# Mutating an antibody Fv against an Achromobacter response regulatory domain

The target is a response regulatory domain-containing protein from Achromobacter. Every structure and binding outcome here is computed; nothing was measured.

Target: MTILLADDNRDAVETLAEILRLDHHQVHTALEGRTALALAQEHRPDIVLLDISMPELDGYTLCQRLRREPWATGLVIVALSGYGSPQDLERGRIAGFDRYFTKPADPGELLDYLNRCAGHAQAGTGRNASRPT

Starting design: VH: EVQLQESGPSLVKPSQTLSLTCSVTGDSITSHEWSWIRKFPGNKLEYMGYILESGYTKYHPSLKSRISITRDTSKNQYYLQLNSVTTEDTATYYCASDDDGVWGAGTTVTVSS VL: DIVLTQSPATLSVTPGDSVSLSCRASQSISVGLHWYQQKSHESPRLLIKYANQLMSGIPSRFSGSGSGTDFTLSINSVETEDFGMYFCQQSYSSPFTFGGGTKLEIK

Folding the sequences together gives this model.
């Protein structure tokens, strides 16, 4: 899968990107919201992982902008958040996020979710990779 | 549709503070990113900075020590404050919606004794 | 800072000619490049966003291409209303920057 990872923490971004690449994903990384928008327009990723706790990247606004793109109808947008209050979750649902992970995200849990998304999209049968919670 | 209008003084003396207002109609100021851009004599454009929906601001590094972008959501306005101006700050100042690519008409500010 | 270099600085043409304007970035900006038109005594008008996405209401004779460092704005069959200044702008990485502009003028 093609994944866009947006996080203003360079070390965190590079570490997670390497883990995802070892799992055979094509990963693009962005440290700013406008960088993420340009990369999303160019590469049309299958999944976007957004750190919404970043002060320099308004992840809710970025999610809303991505959802306005015609090509983004099937795009999976995942929030990485320092805290997931009920109000944060509702704001994310309104903005168009498909899933939340509380930071620090368990790499195994994240990879399992991403692989379910890939398996569902590729197989087209039987598996629910994005089961609601 | 979004419309923007700049207002403020057309003449400011050196060392004073330049203050401009952008009045926004057609959308809420808390919904988008809003910017200030200036055009110098000779047609050079400079992106001065922006304010996010969250209230977070980002400024051009060369202006960081003297620029402030703020907003008043009750008036649907955002503001530019540029301290310690010199004649090099003489320009036409625009407010803009980055998302829509919509700019105000611009206001020319001359910095002169 | 990412420097955008526009060429030529001035382009003199007759209405009906087709033209291309160049914008080159000092480093890759993906497709994070936008094209503006500014006529005398008017505010800038966004023509193309993200290198090749024509804005609503902009005539189809305008088109954009490129990615990375080399970008082109093309105008097929220039009309008299097209004369003015053209700027490229990158919003890929802060600080966001503009090119120096190309003046499109009547020959």
């Amino acid at each position: 899968m093609t994944i866009l990872l947006a996080d203003d923490n360079r070390d965190a971004v590079e570490t997670l990107a390497e883990i995802l690449r070892l799992d055979h994903h094509q990963v693009h990384t962005a440290l700013e919201g406008r960088t993420a928008l340009a990369l999303a327009q160019e590469h049309r990723p299958d999944i976007v992982l957004l750190d919404i706790s970043m002060p320099e990247l308004d992840g809710y606004t970025l999610c809303q902008r991505l959802r306005r793109e015609p090509w983004a109808t099937g795009l999976v947008i995942v929030a990485l958040s320092g805290y997931g209050s009920p109000q944060d979750l509702e704001r994310g649902r309104i903005a168009g996020f498909d899933r939340y992970f509380t930071k620090p995200a368990d790499p195994g849990e994240l990879l399992d979710y991403l692989n379910r998304c890939a398996g569902h999209a590729q197989a087209g049968t039987g598996r629910n990779a994005s089961r609601p919670t | 549709e979004v419309q923007l209008q700049e207002s403020g003084p057309s003449l400011v003396k050196p060392s004073q503070t330049l203050s401009l207002t952008c009045s926004v109609t057609g959308d809420s100021i808390t919904s988008h990113e809003w910017s200030w851009i200036r055009k110098f004599p000779g047609n050079k454009l400079e992106y001065m900075g922006y304010i996010l929906e969250s209230g977070y601001t980002k400024y051009h590094p060369s202006l960081k020590s003297r620029i402030s972008i703020t907003r008043d959501t009750s008036k649907n306005q955002y503001y530019l404050q540029l301290n310690s101006v010199t004649t090099e700050d003489t320009a036409t100042y625009y407010c803009a919606s980055d998302d829509d690519g919509v700019w105000g008409a611009g206001t020319t500010v001359t910095v002169s004794s | 800072d990412i420097v955008l270099t526009q060429s030529p600085a001035t382009l003199s043409v007759t209405p009906g000619d087709s033209v291309s304007l160049s914008c080159r970035a000092s480093q890759s900006i993906s497709v994070g490049l936008h094209w503006y038109q500014q006529k005398s005594h008017e505010s800038p008008r966004l023509l193309i966003k993200y290198a090749n996405q024509l804005m609503s209401g902009i005539p189809s004779r305008f088109s954009g291409s490129g990615s990375g460092t080399d970008f082109t704005l093309s105008i097929n069959s220039v009309e008299t209303e097209d004369f003015g200044m053209y700027f490229c702008q990158q919003s890929y990485s802060s600080p966001f920057t503009f090119g120096g502009g190309t003046k499109l003028e009547i020959k």

The heavy chain (HC) and light chain (LC) are each numbered sequentially. The LC loops lie along the target helix bearing Thr35, Ala38, Gln41 and Glu42. HC Glu33, Asp98 and Asp99 form salt bridges in the region of target Arg34 and Arg65, while HC Lys58 pairs with target Glu56. Each design is compared with the baseline, the best so far.

## LC Tyr92Met

Q: Is LC Tyr92Met predicted to improve on the baseline?

A: No, it is a large step backward. In CDR-L3, Tyr92 packs against target Thr35, Ala38 and Leu39, its backbone hydrogen-bonding to Thr35. Methionine yields no reliable pose, suggesting that this particular design depends on the ring's broad surface.

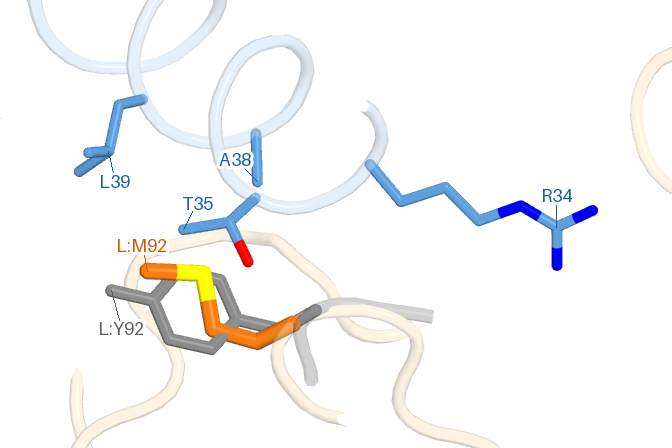
LC Tyr92Met near target Thr35, Ala38 and Leu39, with the old side chain gray, the new orange and the target blue. The close-ups each come from a single predicted structure, whose polar contacts are dashed; some don't hold up in repeat predictions, and the text doesn't count them.

## HC Tyr56Phe

Q: Does HC Tyr56Phe make the binder stick better?

A: No, predicted binding stays roughly level. This CDR-H2 ring keeps its packing against target Glu56 but leaves Pro55. The hydroxyl appears dispensable.

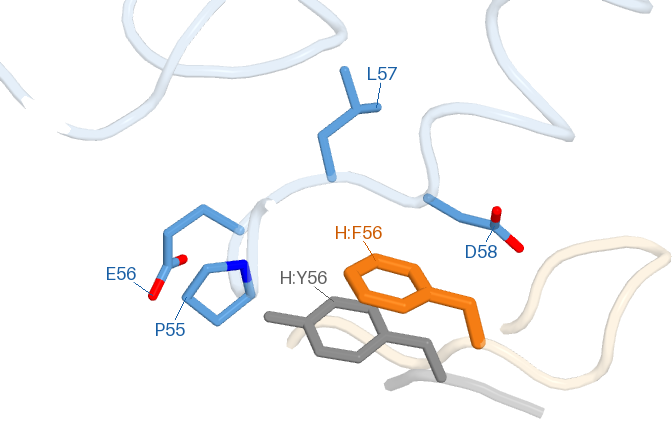
HC Tyr56Phe near target Pro55 and Glu56.

## LC Ser30Val

Q: What happens to binding with LC Ser30Val?

A: Predicted binding falls sharply. Ser30, in CDR-L1, hydrogen-bonds to target Glu42 and the Ala38 backbone. Valine has no hydroxyl for such bonds, which may explain why no dependable pose emerges.

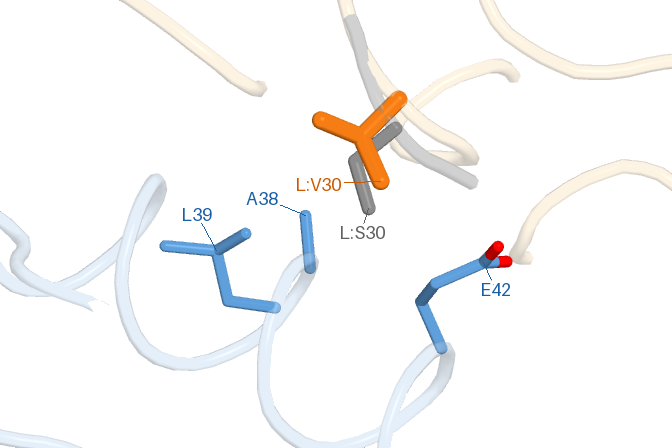
LC Ser30Val near target Ala38, Leu39 and Glu42.

## LC Tyr50Phe

Q: Is LC Tyr50Phe predicted to beat the baseline?

A: No, they are roughly equal. Either ring at this CDR-L2 position rests against target Leu37, Ala38 and Gln41, so the aromatic surface seems sufficient.

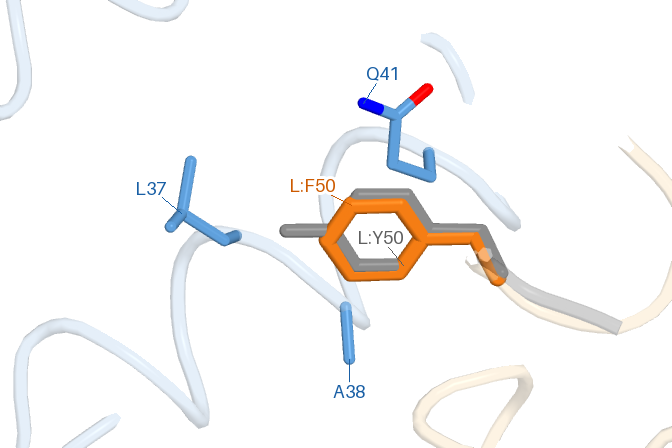
LC Tyr50Phe near target Leu37, Ala38 and Gln41.

## HC Glu53Tyr and LC Tyr92Leu

Q: Do HC Glu53Tyr and LC Tyr92Leu strengthen binding?

A: No, predicted binding worsens. In CDR-H2, Tyr53 trades glutamate's hydrogen bond to target Thr61 for packing against Tyr60 and Gln64. Leu92 only grazes the helix that tyrosine covered. This design alone cannot separate their effects.

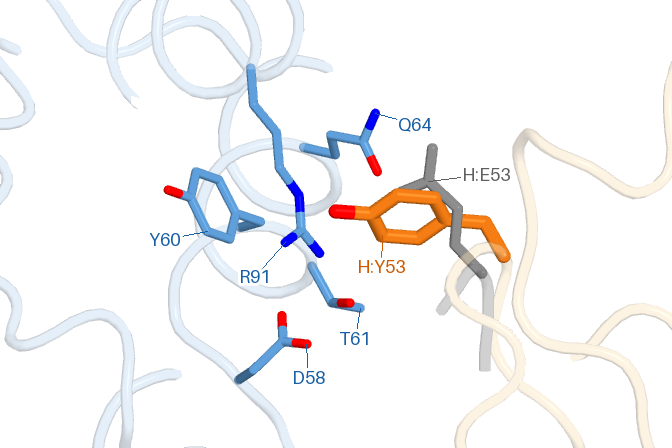
HC Glu53Tyr near target Tyr60, Thr61 and Gln64.

## LC Ser30Lys

Q: How does LC Ser30Lys affect binding?

A: Predicted binding drops steeply, with no credible pose. Lysine could in principle pair with target Glu42, but is probably too long to reproduce serine's close hydrogen bonds.

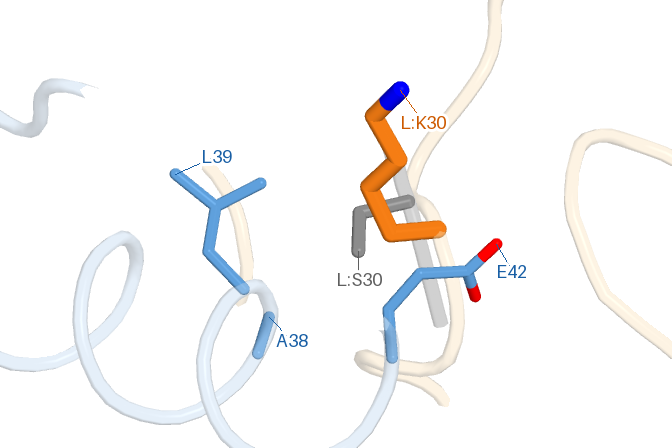
LC Ser30Lys near target Ala38 and Glu42.

## LC Ser30Asp and LC Tyr50Phe

Q: Is combining LC Ser30Asp and Tyr50Phe a predicted improvement?

A: No, it is a major setback, leaving the pose uncertain. Phe50 was tolerated alone, so suspicion falls on Asp30, which replaces a hydrogen-bond donor with a negative charge beside target Glu42.

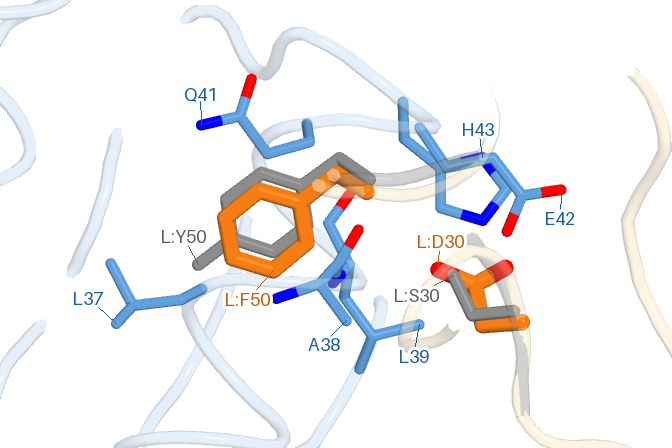
LC Ser30Asp and Tyr50Phe near target Ala38, Gln41 and Glu42.

## LC Gly32Pro

Q: Does LC Gly32Pro tighten binding?

A: No, predicted binding is far worse, without a trustworthy pose. Gly32 just brushes target Ala38. Proline restricts the backbone and removes its amide hydrogen, possibly distorting CDR-L1.

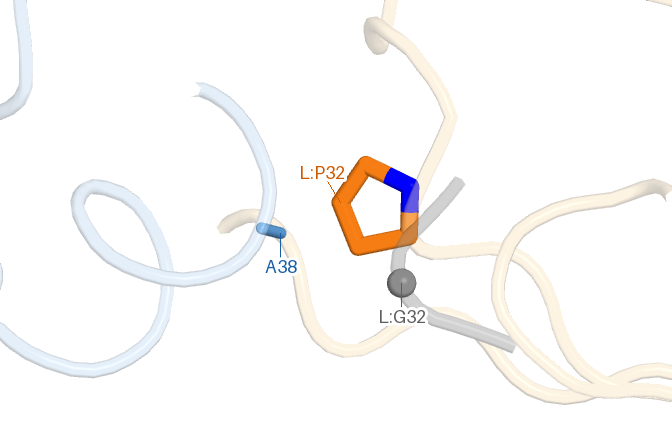
LC Gly32Pro near target Ala38.

## HC Glu53Tyr

Q: What happens with HC Glu53Tyr alone?

A: Predicted binding stays put. Tyrosine removes a like-charge pairing with target Asp58, hydrogen-bonds to Asp58 and Arg91, and packs against Thr61, while HC Glu33 loses its packing on target Arg65. This neutral result implicates LC Leu92 in the earlier pair's decline.

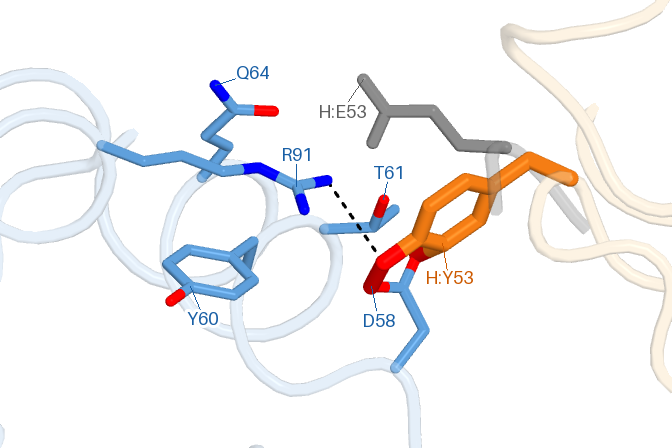
HC Glu53Tyr near target Asp58, Thr61 and Arg91.

## HC Asp98Tyr

Q: Is HC Asp98Tyr predicted to surpass the baseline?

A: No, it falls far behind. Asp98, in CDR-H3, forms a salt bridge with target Arg34, whereas tyrosine merely skims Arg34 and Arg65. A bulky, uncharged ring may fit poorly beside these arginines.

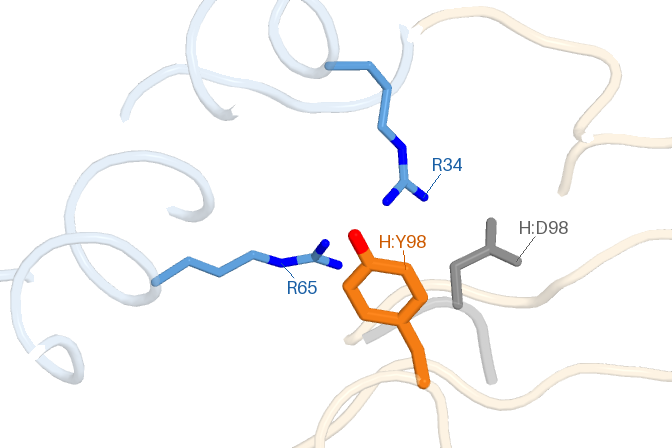
HC Asp98Tyr near target Arg34 and Arg65.

## LC Ser91Lys and LC Phe96Tyr

Q: Do LC Ser91Lys and Phe96Tyr help the binder stick?

A: No, predicted binding is much weaker. In CDR-L3, Ser91 grazes target Arg34 and Phe96 packs against it. The pose changes, putting both replacements against target Arg93. Repulsion between lysine and Arg34 is a plausible cause, but neither mutation is isolated.

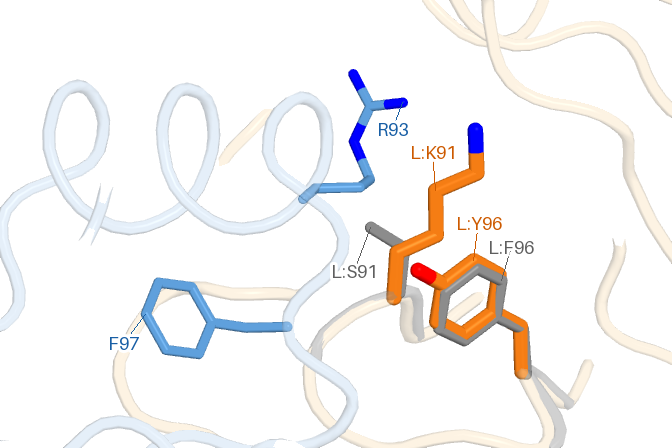
LC Ser91Lys and Phe96Tyr near target Arg93 and Phe97.

## LC Ser30Arg

Q: What does LC Ser30Arg do to binding?

A: Predicted binding decreases greatly, and no convincing pose forms. As with lysine, a charge complementary to target Glu42 apparently cannot replace a compact hydroxyl.

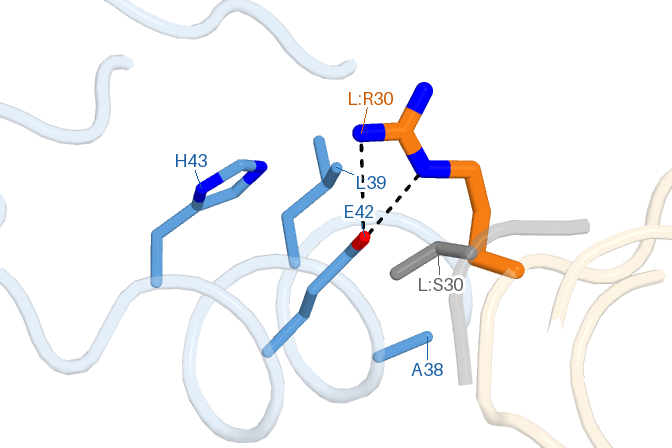
LC Ser30Arg near target Ala38 and Glu42.

## LC Gly32Ala

Q: Is LC Gly32Ala a predicted advance on the baseline?

A: Yes, an improvement, and it becomes the baseline. Alanine, like glycine, only brushes target Ala38. Elsewhere, HC Glu53 gains salt bridges to target Arg65 and Arg68, and HC Asp99 to Arg68, while HC Asp98 loses its bridge to Arg34. The methyl may steady CDR-L1 without proline's constraints, though its own contacts do not explain the gain.

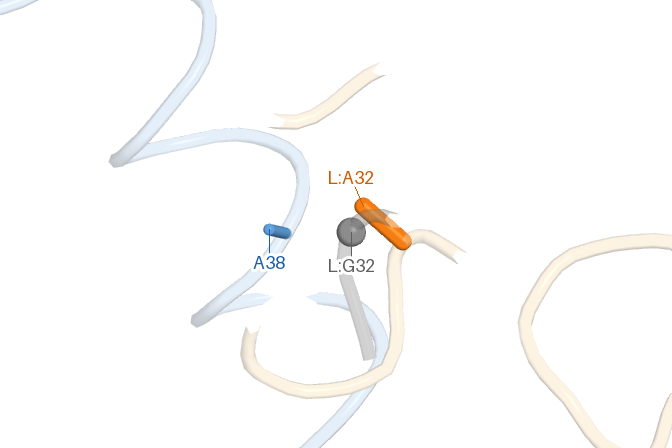
LC Gly32Ala near target Ala38.

## HC Ser31Leu and LC Ser30Asp

Q: Do HC Ser31Leu and LC Ser30Asp improve binding?

A: No, predicted binding is far poorer and the pose changes. In CDR-H1, Ser31 grazes target Arg68, but leucine finds no stable partner. Asp30 leaves target Ala38 and Glu42 to hydrogen-bond with His28 and His43. Earlier results make Asp30 the likelier cause, without clearing Leu31.

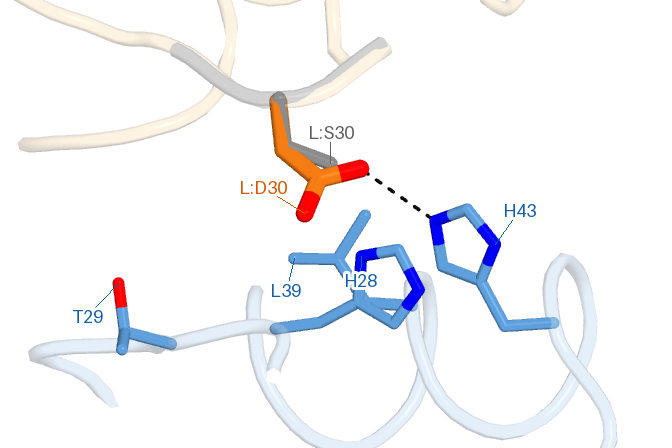
LC Ser30Asp near target His28, Leu39 and His43.

## HC Tyr56His and LC Val31Ser

Q: What follows from HC Tyr56His with LC Val31Ser?

A: Predicted binding plunges, with no reliable pose. Tyr56 packs against target Glu56, and Val31, in CDR-L1, against target Gln41 and Glu42. Both replacements offer less nonpolar surface, so either could be responsible.

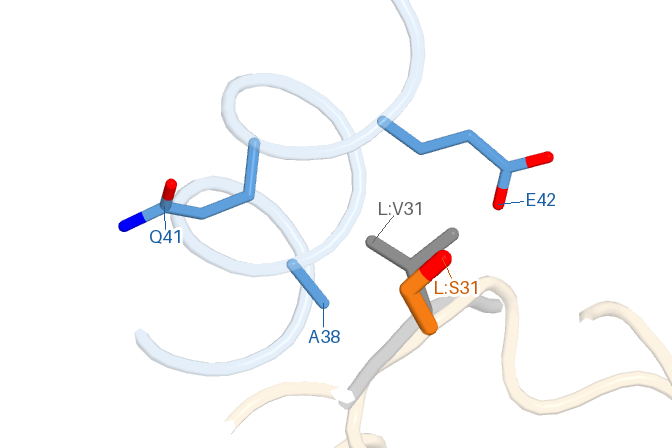
LC Val31Ser near target Ala38, Gln41 and Glu42.

## LC Ser91Thr

Q: Is LC Ser91Thr predicted to outperform the baseline?

A: No, it is about equal and is not kept. Threonine, like serine, lightly touches target Arg34, and HC Tyr50 now packs against that arginine. The extra methyl seems tolerated.

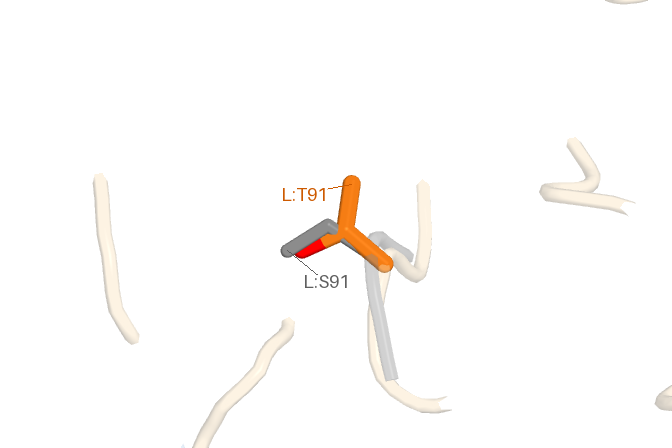
LC Ser91Thr, with no target residue close enough to draw.

## HC Leu52Ile and LC Tyr92Met

Q: Do HC Leu52Ile and LC Tyr92Met make the binder stick better?

A: Yes, predicted binding improves, and both are kept. In CDR-H2, Leu52 packs against target Leu57, whereas isoleucine lightly touches Arg34, Glu56, Leu57 and Arg65. Met92 retains packing on target Thr35 but not Ala38. HC Glu53 gains packing on target Thr61, and LC Ser30 loses Ala38 while holding Glu42. These contacts do not clearly explain the gain, and neither mutation earns sole credit. Met92 fared badly in the starting design, so its effect appears to depend on LC Ala32, HC Ile52 or both.

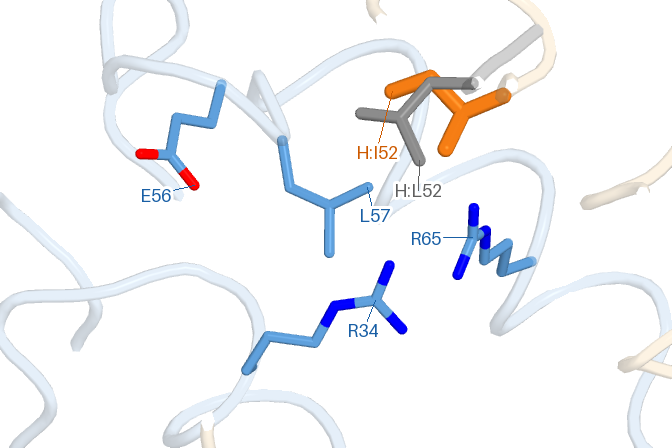
HC Leu52Ile near target Arg34, Glu56, Leu57 and Arg65.

## What this target wants

The best design carries LC Gly32Ala, HC Leu52Ile and LC Tyr92Met. It has a confidently modelled interface and is predicted to bind far better than the starting design.

Final design: VH: EVQLQESGPSLVKPSQTLSLTCSVTGDSITSHEWSWIRKFPGNKLEYMGYIIESGYTKYHPSLKSRISITRDTSKNQYYLQLNSVTTEDTATYYCASDDDGVWGAGTTVTVSS VL: DIVLTQSPATLSVTPGDSVSLSCRASQSISVALHWYQQKSHESPRLLIKYANQLMSGIPSRFSGSGSGTDFTLSINSVETEDFGMYFCQQSMSSPFTFGGGTKLEIK

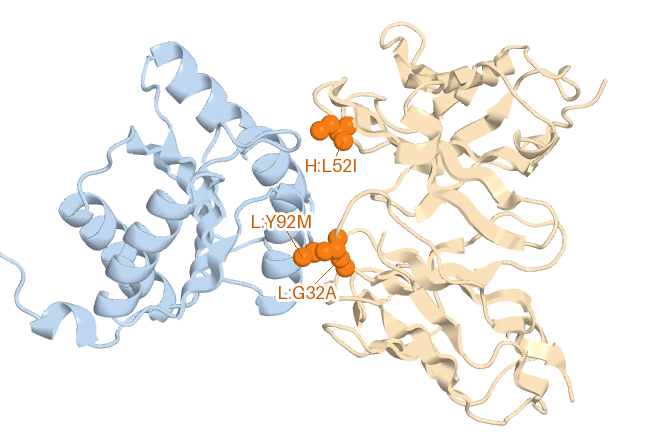
The final complex, with the target pale blue, the binder pale orange and the mutated side chains as orange spheres.

The predictions favor complementary charges: HC Glu33 against target Arg34 and Arg65, HC Glu53 against Arg65, HC Lys58 against Glu56, and framework LC Lys49 against Glu69. They favor aromatic rings at HC 56, LC 50 and LC 96, resting on target Glu56, Gln41 and Arg34 respectively.

Along the target helix, they favor small side chains in CDR-L1: Ser30 donating a hydrogen bond to Glu42, Val31 for packing, and Ala32. LC 92 should cover target Thr35, with methionine favored only alongside the other retained mutations.

The predictions argue against valine or charged residues at LC 30, proline at LC 32 and tyrosine at HC 98. Lysine at LC 91 and leucine at LC 92 are also suspect, though each appears only in a pair.